The binder covers a surface of helices, strands and loops on an IrrE N-terminal-like domain-containing protein from Pakpunavirus. It is a 122-residue nanobody, numbered sequentially rather than by an antibody scheme. Every structure and binding outcome here is computed, and none is measured.

Target sequence: MYFSRDADVKYADTFSVKLFIGGDISVVKQTCREFCMEKGLCVTVDPTTFIYTGGEEQGAVIGFINYPRFPAEASHLQSLAEELGHMLMNRCFQKSFTVQGPYTTSYHSRITE

Starting binder: QVQLQESGGGLVQAGGSLRLSCAASGTSFIIDTMGWYRQAPGKERELVASITRGGSTYYADSVKGRFTISRDNAKNTVYLQMNSLKPEDTAVYYCAVGLDRGSFPGFGDVYWGQGTQVTVSS

Predicted complex (target, then binder):
Amino acid sequence: MYFSRDADVKYADTFSVKLFIGGDISVVKQTCREFCMEKGLCVTVDPTTFIYTGGEEQGAVIGFINYPRFPAEASHLQSLAEELGHMLMNRCFQKSFTVQGPYTTSYHSRITE
Amino acid sequence: QVQLQESGGGLVQAGGSLRLSCAASGTSFIIDTMGWYRQAPGKERELVASITRGGSTYYADSVKGRFTISRDNAKNTVYLQMNSLKPEDTAVYYCAVGLDRGSFPGFGDVYWGQGTQVTVSS
């Protein structure tokens, strides 16, 4: 007979930060592994296809969840997403990325020349 | 549209050298970043080295000190000098270039070569 225990439930405010970038999914995942090892972080990586006027491109959505075991401010998750976005932009040869926060969406691009 | 002409791969003994070349043509847009990724059997593709139009370079830790990337902006050609080759460098090497189209966020601007096999025997 299995002994059943009530789960220990933790709560945090619900919000999400999502990072959108084009690029090769293998390069995205490896970059995320490096970033998470350095920061002590868990992210989700979802492959996606961007479809737009006259084209389409493969890329990813990287998710930053406010995990109840490690609650954080939305501004901190935003900052992590921006830092990872810059790393991915360089590794994936991209010129820009987008971060969707709880209330605002920001566009980040490389200043060239 | 954009065409990438790769050359320089092949079979080499450990400790040897190879030089990869990749020439980009078929575009009026500025080529911002050029470089190589590689993929070995059973492994994920990884960035090996890249160089920006301004000359800033990146190298994977596994190749630092052995590989040197350079480019000739007038010819839109990137070179990878691979010295002290090891069996673990065996992979298909893909040239990649990123264009500066001023286009919308981070997509539609990267082109890939067909790949060239590099095999390093012990």

At the start, the binder's framework and all three variable loops (CDR1 to CDR3) gather around target Phe93, while CDR3 also reaches target Phe50, Lys95 and Ser96. Each round alters the reference, meaning the best design so far. Substitutions are always in the binder.

Binder Gly106, in CDR3, makes a backbone hydrogen bond to target Ser96. How does changing glycine 106 to leucine affect predicted affinity?

Result: It probably raises it, and the variant becomes the reference. Leu106 packs against target Phe50, plausibly supplying nonpolar contact that glycine cannot. Binder Phe107 also gains a backbone hydrogen bond to target Glu57, and binder Glu44 a salt bridge to target Lys29.

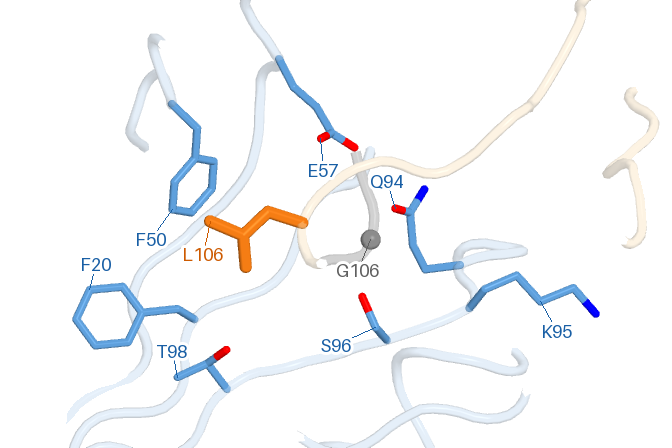
Glycine 106 to leucine near target Phe50 and Ser96, with the old side chain gray, the new one orange and target residues blue. The close-ups each come from a single predicted structure, whose polar contacts are dashed; the text counts only contacts that most of the models share.

Next door, Phe107 rests against target Glu57 and bonds to it through the backbone. With phenylalanine 107 to leucine, would the modelled complex be more or less stable?

Result: Much less stable, with no reliable predicted pose. Leucine is also hydrophobic, so the ring's size or flat shape may matter.

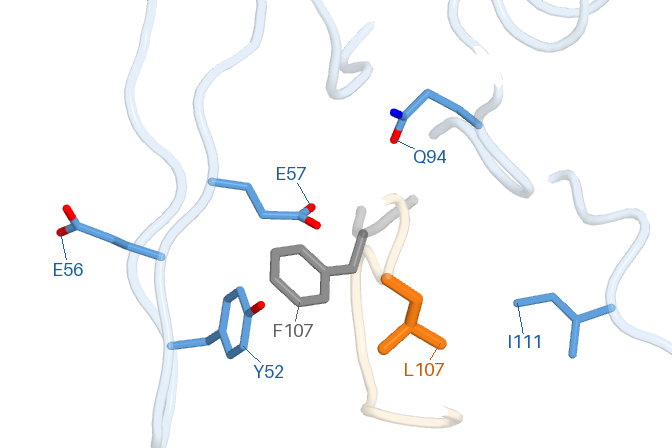
Phenylalanine 107 to leucine near target Tyr52, Glu57 and Gln94.

Gly35, in CDR1, only grazes target Phe93. Is glycine 35 to leucine predicted to strengthen or weaken binding?

Result: It is predicted to weaken it greatly, and the binder cannot be placed with confidence. A side chain here may crowd the space that Phe93 occupies.

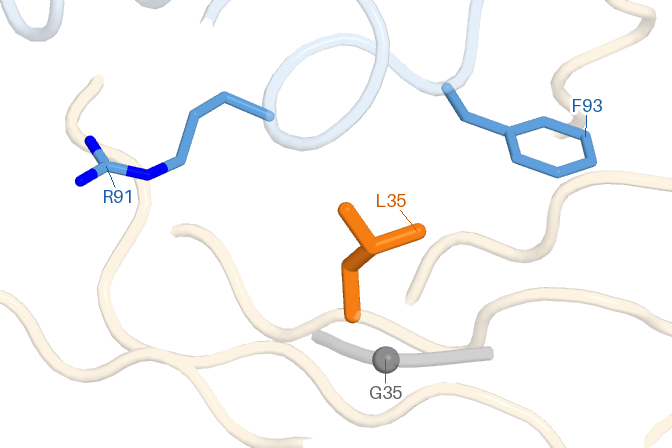
Glycine 35 to leucine near target Arg91 and Phe93.

Leu106 lies against target Phe50. Is predicted binding enhanced by leucine 106 to proline?

Result: No, it is sharply diminished, and no convincing complex emerges. Proline shortens the side chain's reach, restricts the backbone and removes its hydrogen-bond donor, any of which could upset this loop.

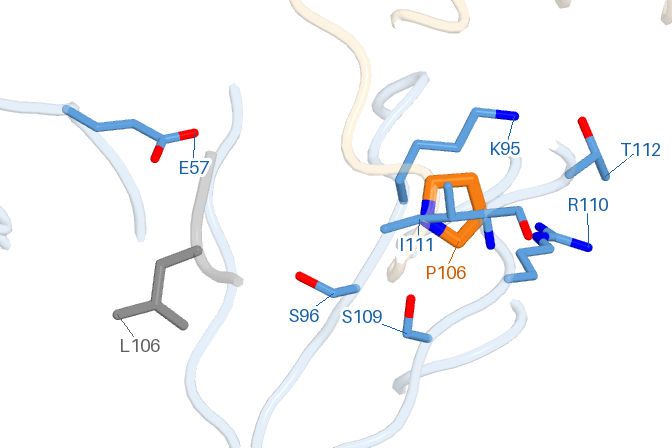
Leucine 106 to proline, laid onto the earlier pose, near target Glu57, Lys95 and Ser96.

In the reference, Asp32 of CDR1 forms a salt bridge with target Lys95, and Val110 of CDR3 packs against target Phe93. Do aspartate 32 to arginine and valine 110 to tyrosine together compromise modelled recognition?

Result: Yes, predicted recognition suffers. Arg32 sits near the like-charged target Arg110, while Tyr110 contacts target Gly23 and Gln94 instead of Phe93. Repulsion or altered packing could be responsible.

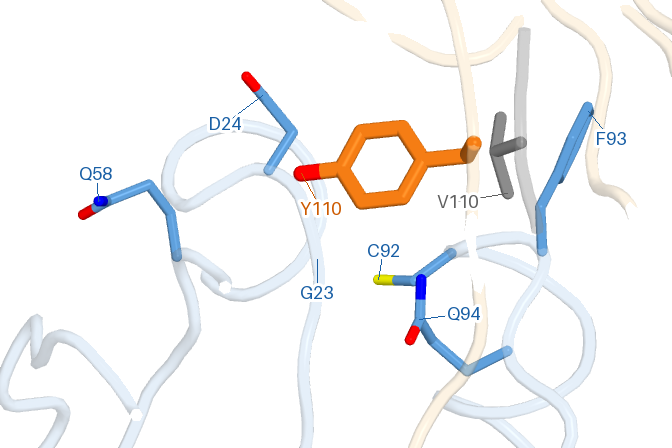
Valine 110 to tyrosine near target Gly23, Phe93 and Gln94.

Pro105, in CDR3, has no lasting contact with the target. What consequence does proline 105 to alanine have for predicted binding?

Result: Binding is predicted to become stronger, so Ala105 joins Leu106 in the reference. Alanine only brushes target Tyr52 and Glu57, which hardly explains the gain. Removing proline's constraint may let the loop settle better.

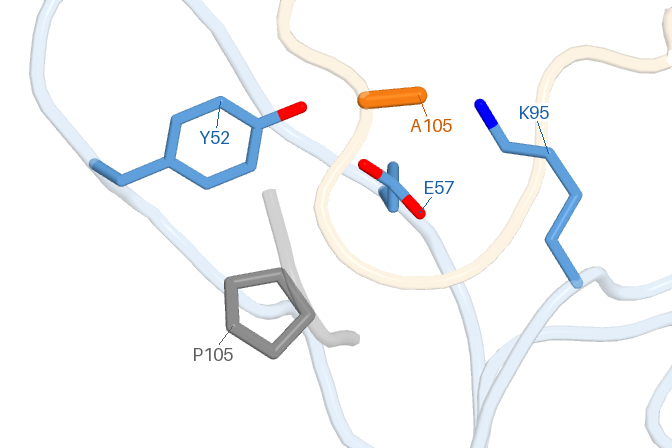
Proline 105 to alanine, with the old binder laid onto the new pose, near target Tyr52 and Glu57.

Leu106 now packs against target Phe50 and Tyr52, with backbone hydrogen bonds to Tyr52, Glu57 and Ser96. How does leucine 106 to glycine change predicted affinity?

Result: It probably lowers it. Gly106 keeps only the Ser96 bond. Binder Phe107 and Gly108 lose their backbone bonds to target Glu57, although binder Phe104 gains contact with Tyr52. Leucine appears to help seat this whole stretch.

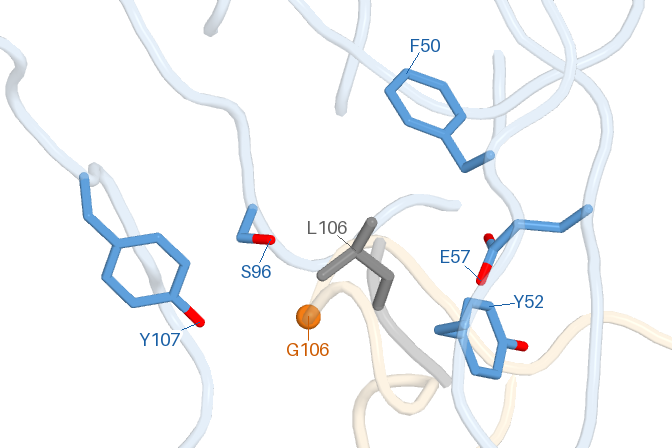
Leucine 106 to glycine near target Phe50, Tyr52 and Ser96.

Asp100, in CDR3, lightly touches target Lys95, and Leu106 lies on target Phe50 and Tyr52. With aspartate 100 to lysine and leucine 106 to isoleucine, would the modelled complex be more or less stable?

Result: Far less stable, with no dependable predicted pose. Lysine could repel Lys95, and isoleucine's branch near the backbone could fit poorly, but the effects cannot be separated.

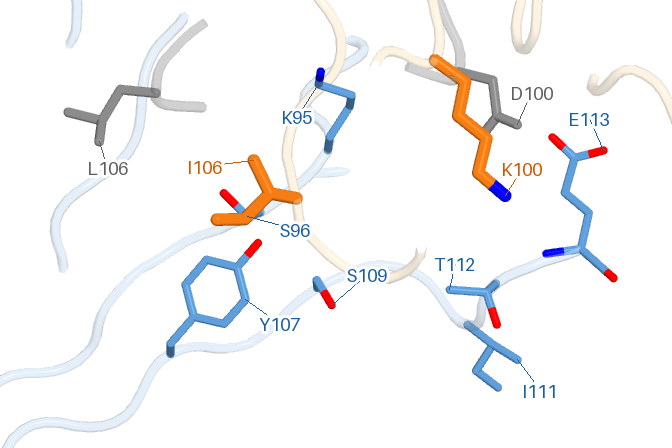
Leucine 106 to isoleucine and aspartate 100 to lysine, laid onto the earlier pose, near target Lys95 and Ser96.

Gly35 still sits at the edge of target Phe93. Is glycine 35 to arginine predicted to strengthen or weaken binding?

Result: It is predicted to weaken it severely, leaving the pose unresolved. Charged arginine fares like nonpolar leucine, suggesting that bulk is the shared problem.

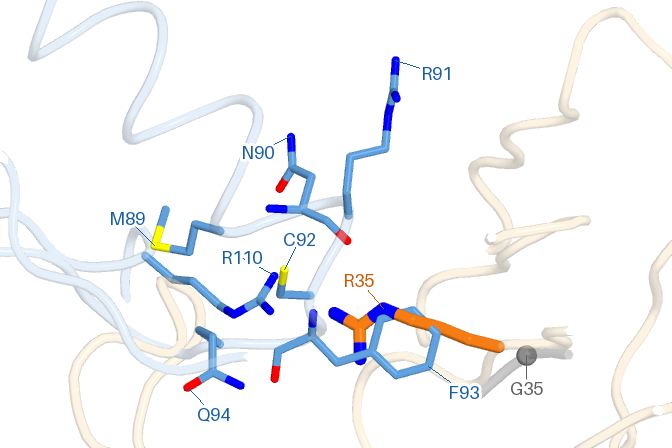
Glycine 35 to arginine, laid onto the earlier pose, near target Arg91 and Phe93.

Met34, in CDR1, skims target Phe93, while Arg101 of CDR3 makes no consistent contact. Is predicted binding enhanced by methionine 34 to isoleucine with arginine 101 to aspartate?

Result: No, it is diminished. Ile34 still skims Phe93, and Asp101 gains a salt bridge and a backbone hydrogen bond with target Lys95. These attractive contacts do not explain the decline, whose cause may lie within the binder.

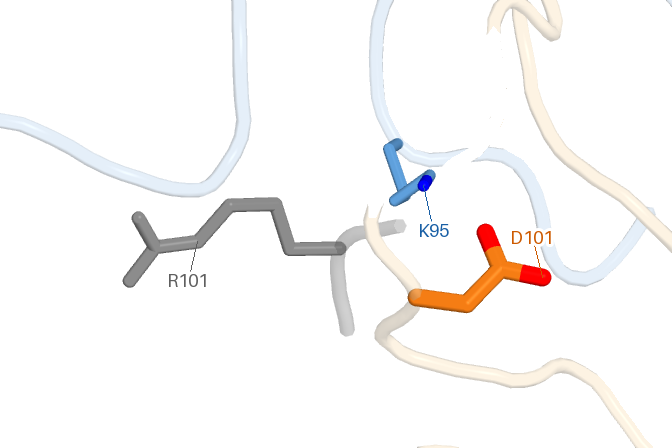
Arginine 101 to aspartate near target Lys95.

Leu99, in CDR3, makes only glancing contact with target Lys95. Does leucine 99 to lysine compromise modelled recognition?

Result: Yes, severely, and the prediction yields no trustworthy pose. Leucine may support the loop's shape, and a positive charge near Lys95 could add a further cost.

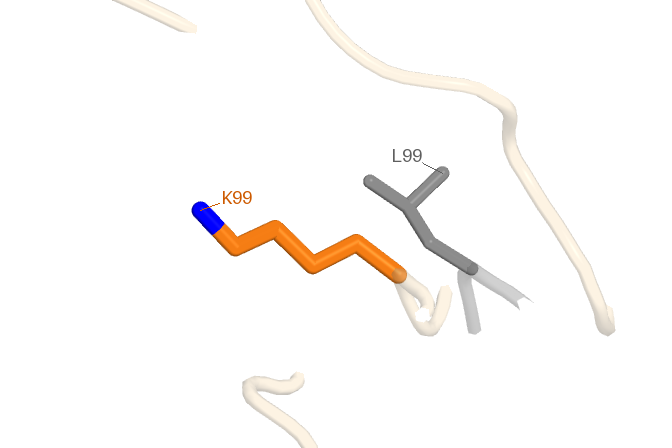
Leucine 99 to lysine, with no target residue close enough to draw.

Leu99 grazes target Lys95, while Gly108 makes backbone hydrogen bonds to target Glu57 and Gln94. What do leucine 99 to tyrosine and glycine 108 to tyrosine do to predicted binding?

Result: Binding is predicted to become much weaker. Tyr99 finds no stable contact. Tyr108 keeps the Gln94 bond and packs against Gln94 and Lys95, but binder residues 106 to 108 lose their backbone bonds to target Glu57, and binder Asp109 lies near that like charge. Either ring may distort the loop.

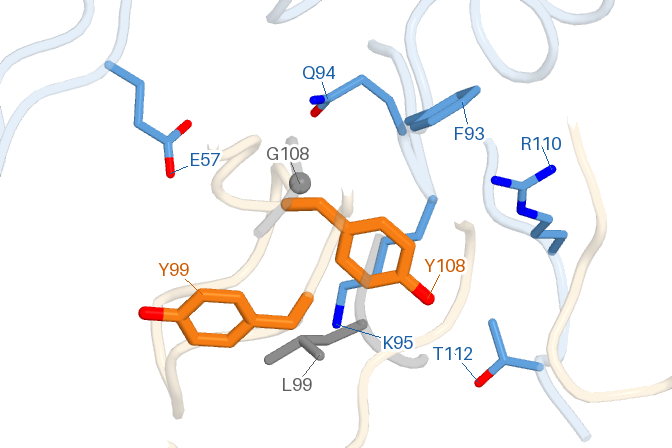
Glycine 108 to tyrosine and leucine 99 to tyrosine near target Glu57, Gln94 and Lys95.

Val97, at the base of CDR3, is in marginal contact with target Phe93. How does valine 97 to aspartate change predicted affinity?

Result: It probably lowers it. Asp97 touches Phe93 just as lightly, and binder Leu47 and Tyr58 even gain hydrogen bonds to the target. The contacts offer no explanation, though a charge may be poorly accommodated in these nonpolar surroundings.

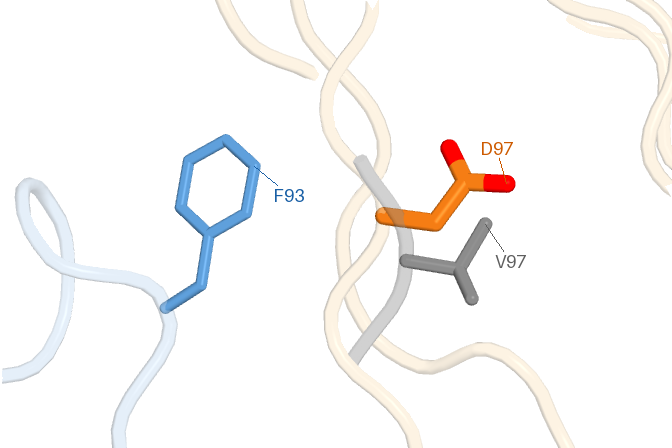
Valine 97 to aspartate near target Phe93.

Leu99 remains on the fringe of target Lys95. With leucine 99 to asparagine, would the modelled complex be more or less stable?

Result: Less stable, in the prediction. Asn99 still grazes Lys95 and binder Asp32 gains packing there, but binder Gly108 loses its bond to target Glu57. Since uncharged asparagine also costs something, leucine probably helps shape the loop.

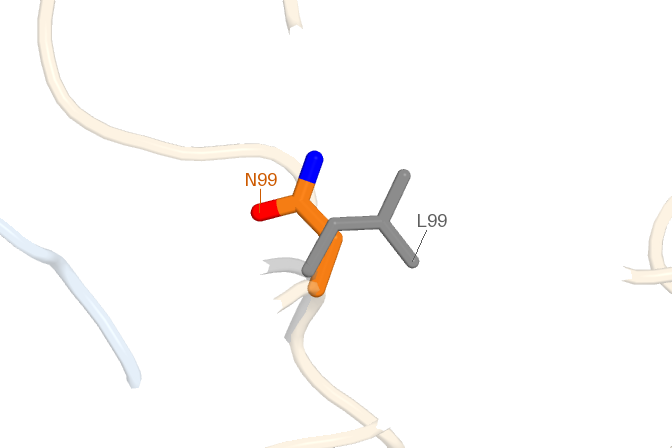
Leucine 99 to asparagine, with no target residue close enough to draw.

Arg101 has no regular partner, whereas Phe107 now nestles among target Phe20, Ile21, Gly22, Phe50 and Phe97, with backbone bonds to Glu57, Lys95 and Ser96. Is arginine 101 to glycine with phenylalanine 107 to leucine predicted to strengthen or weaken binding?

Result: The pair is predicted to weaken it greatly, and no credible pose appears. Leu107 alone did the same in an earlier reference, making the lost ring the likelier cause.

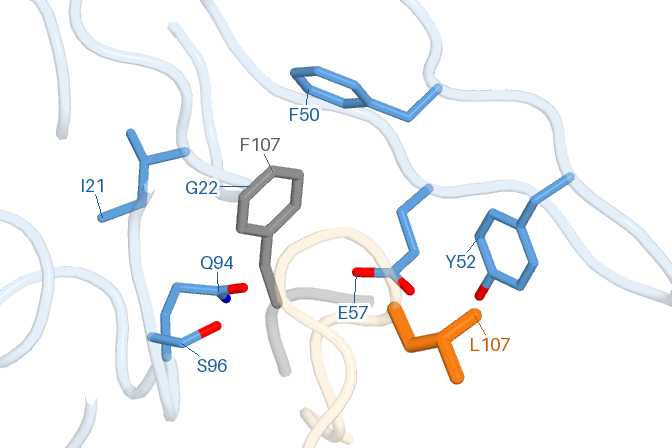
Phenylalanine 107 to leucine, laid onto the earlier pose, near target Ile21, Gly22 and Phe50.

Ala105 brushes target Tyr52 and Glu57, and the backbone of Gly108 bonds to target Glu57 and Gln94. Is predicted binding enhanced by alanine 105 to arginine with glycine 108 to leucine?

Result: Yes, it is enhanced, and both enter the reference. Arg105 packs against Glu57 and forms a salt bridge with it. Leu108 keeps only the Gln94 bond but adds packing against Gln94 and target Lys95. Either could help, although Tyr108 made similar contacts in a pair that fared poorly.

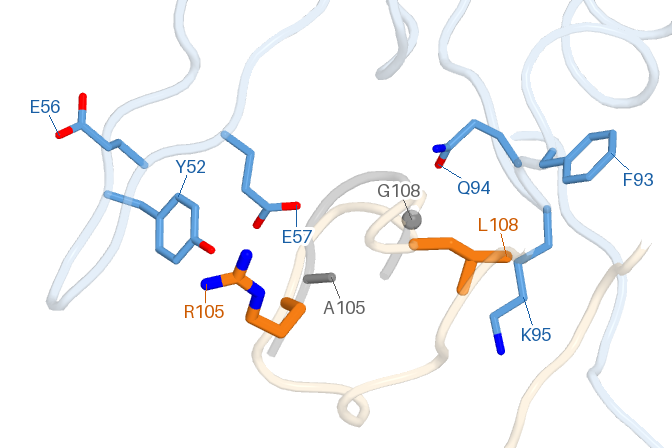
Glycine 108 to leucine and alanine 105 to arginine near target Glu57, Gln94 and Lys95.

Thr33, in CDR1, packs against target Phe93 and hydrogen-bonds to target Arg110. Does threonine 33 to lysine compromise modelled recognition?

Result: Yes, predicted recognition declines. Lys33 still contacts Phe93, but trades the hydrogen bond for a probably repulsive approach to Arg110.

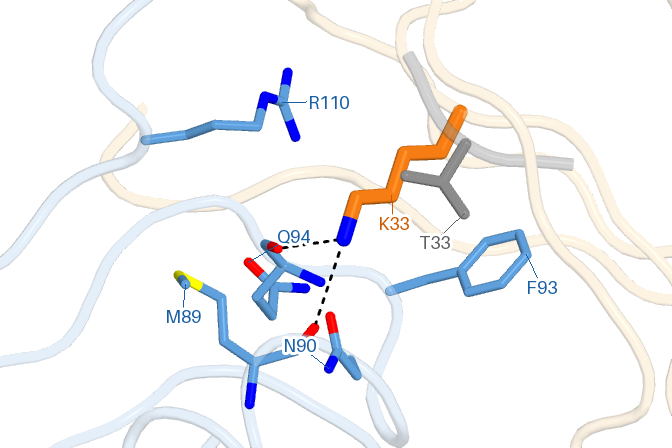
Threonine 33 to lysine near target Phe93 and Arg110.

The best design overall carries Arg105, Leu106 and Leu108. It is predicted to bind far better than the start, with moderate confidence in its interface.

Final binder: QVQLQESGGGLVQAGGSLRLSCAASGTSFIIDTMGWYRQAPGKERELVASITRGGSTYYADSVKGRFTISRDNAKNTVYLQMNSLKPEDTAVYYCAVGLDRGSFRLFLDVYWGQGTQVTVSS

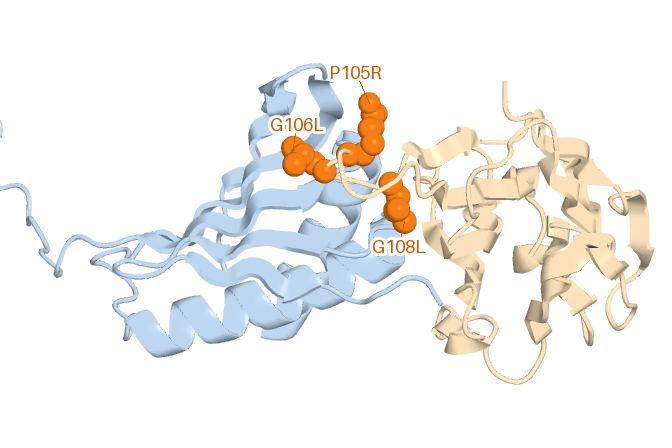
The final complex, with the target pale blue, the binder pale orange and side chains that differ from the start as orange spheres.

The predictions favor a binder that surrounds target Phe93 with Thr33, Leu47, Ser50 and Ala96, leaving position 35 as glycine, while framework Tyr37 and Glu44 hold target Arg91 and Arg33. In CDR3, they favor leucine at 106 against target Phe50 and Tyr52, and an aromatic ring at 107 against target Ile21, Gly22 and Phe50, both with backbone bonds to Glu57. Arginine at 105, facing Glu57, and leucine at 108, along target Gln94 and Lys95, are supported as a pair.

The positive patch of target Lys95 and Arg110 appears to suit acidic or neutral polar partners, here binder Asp32, Thr33 and Asp100, though an extra salt bridge guarantees nothing. The predictions argue against positive charges facing that patch, bulk at 35, proline at 105 or 106, and replacing Val97 or Leu99 with polar residues, however little those two touch the target.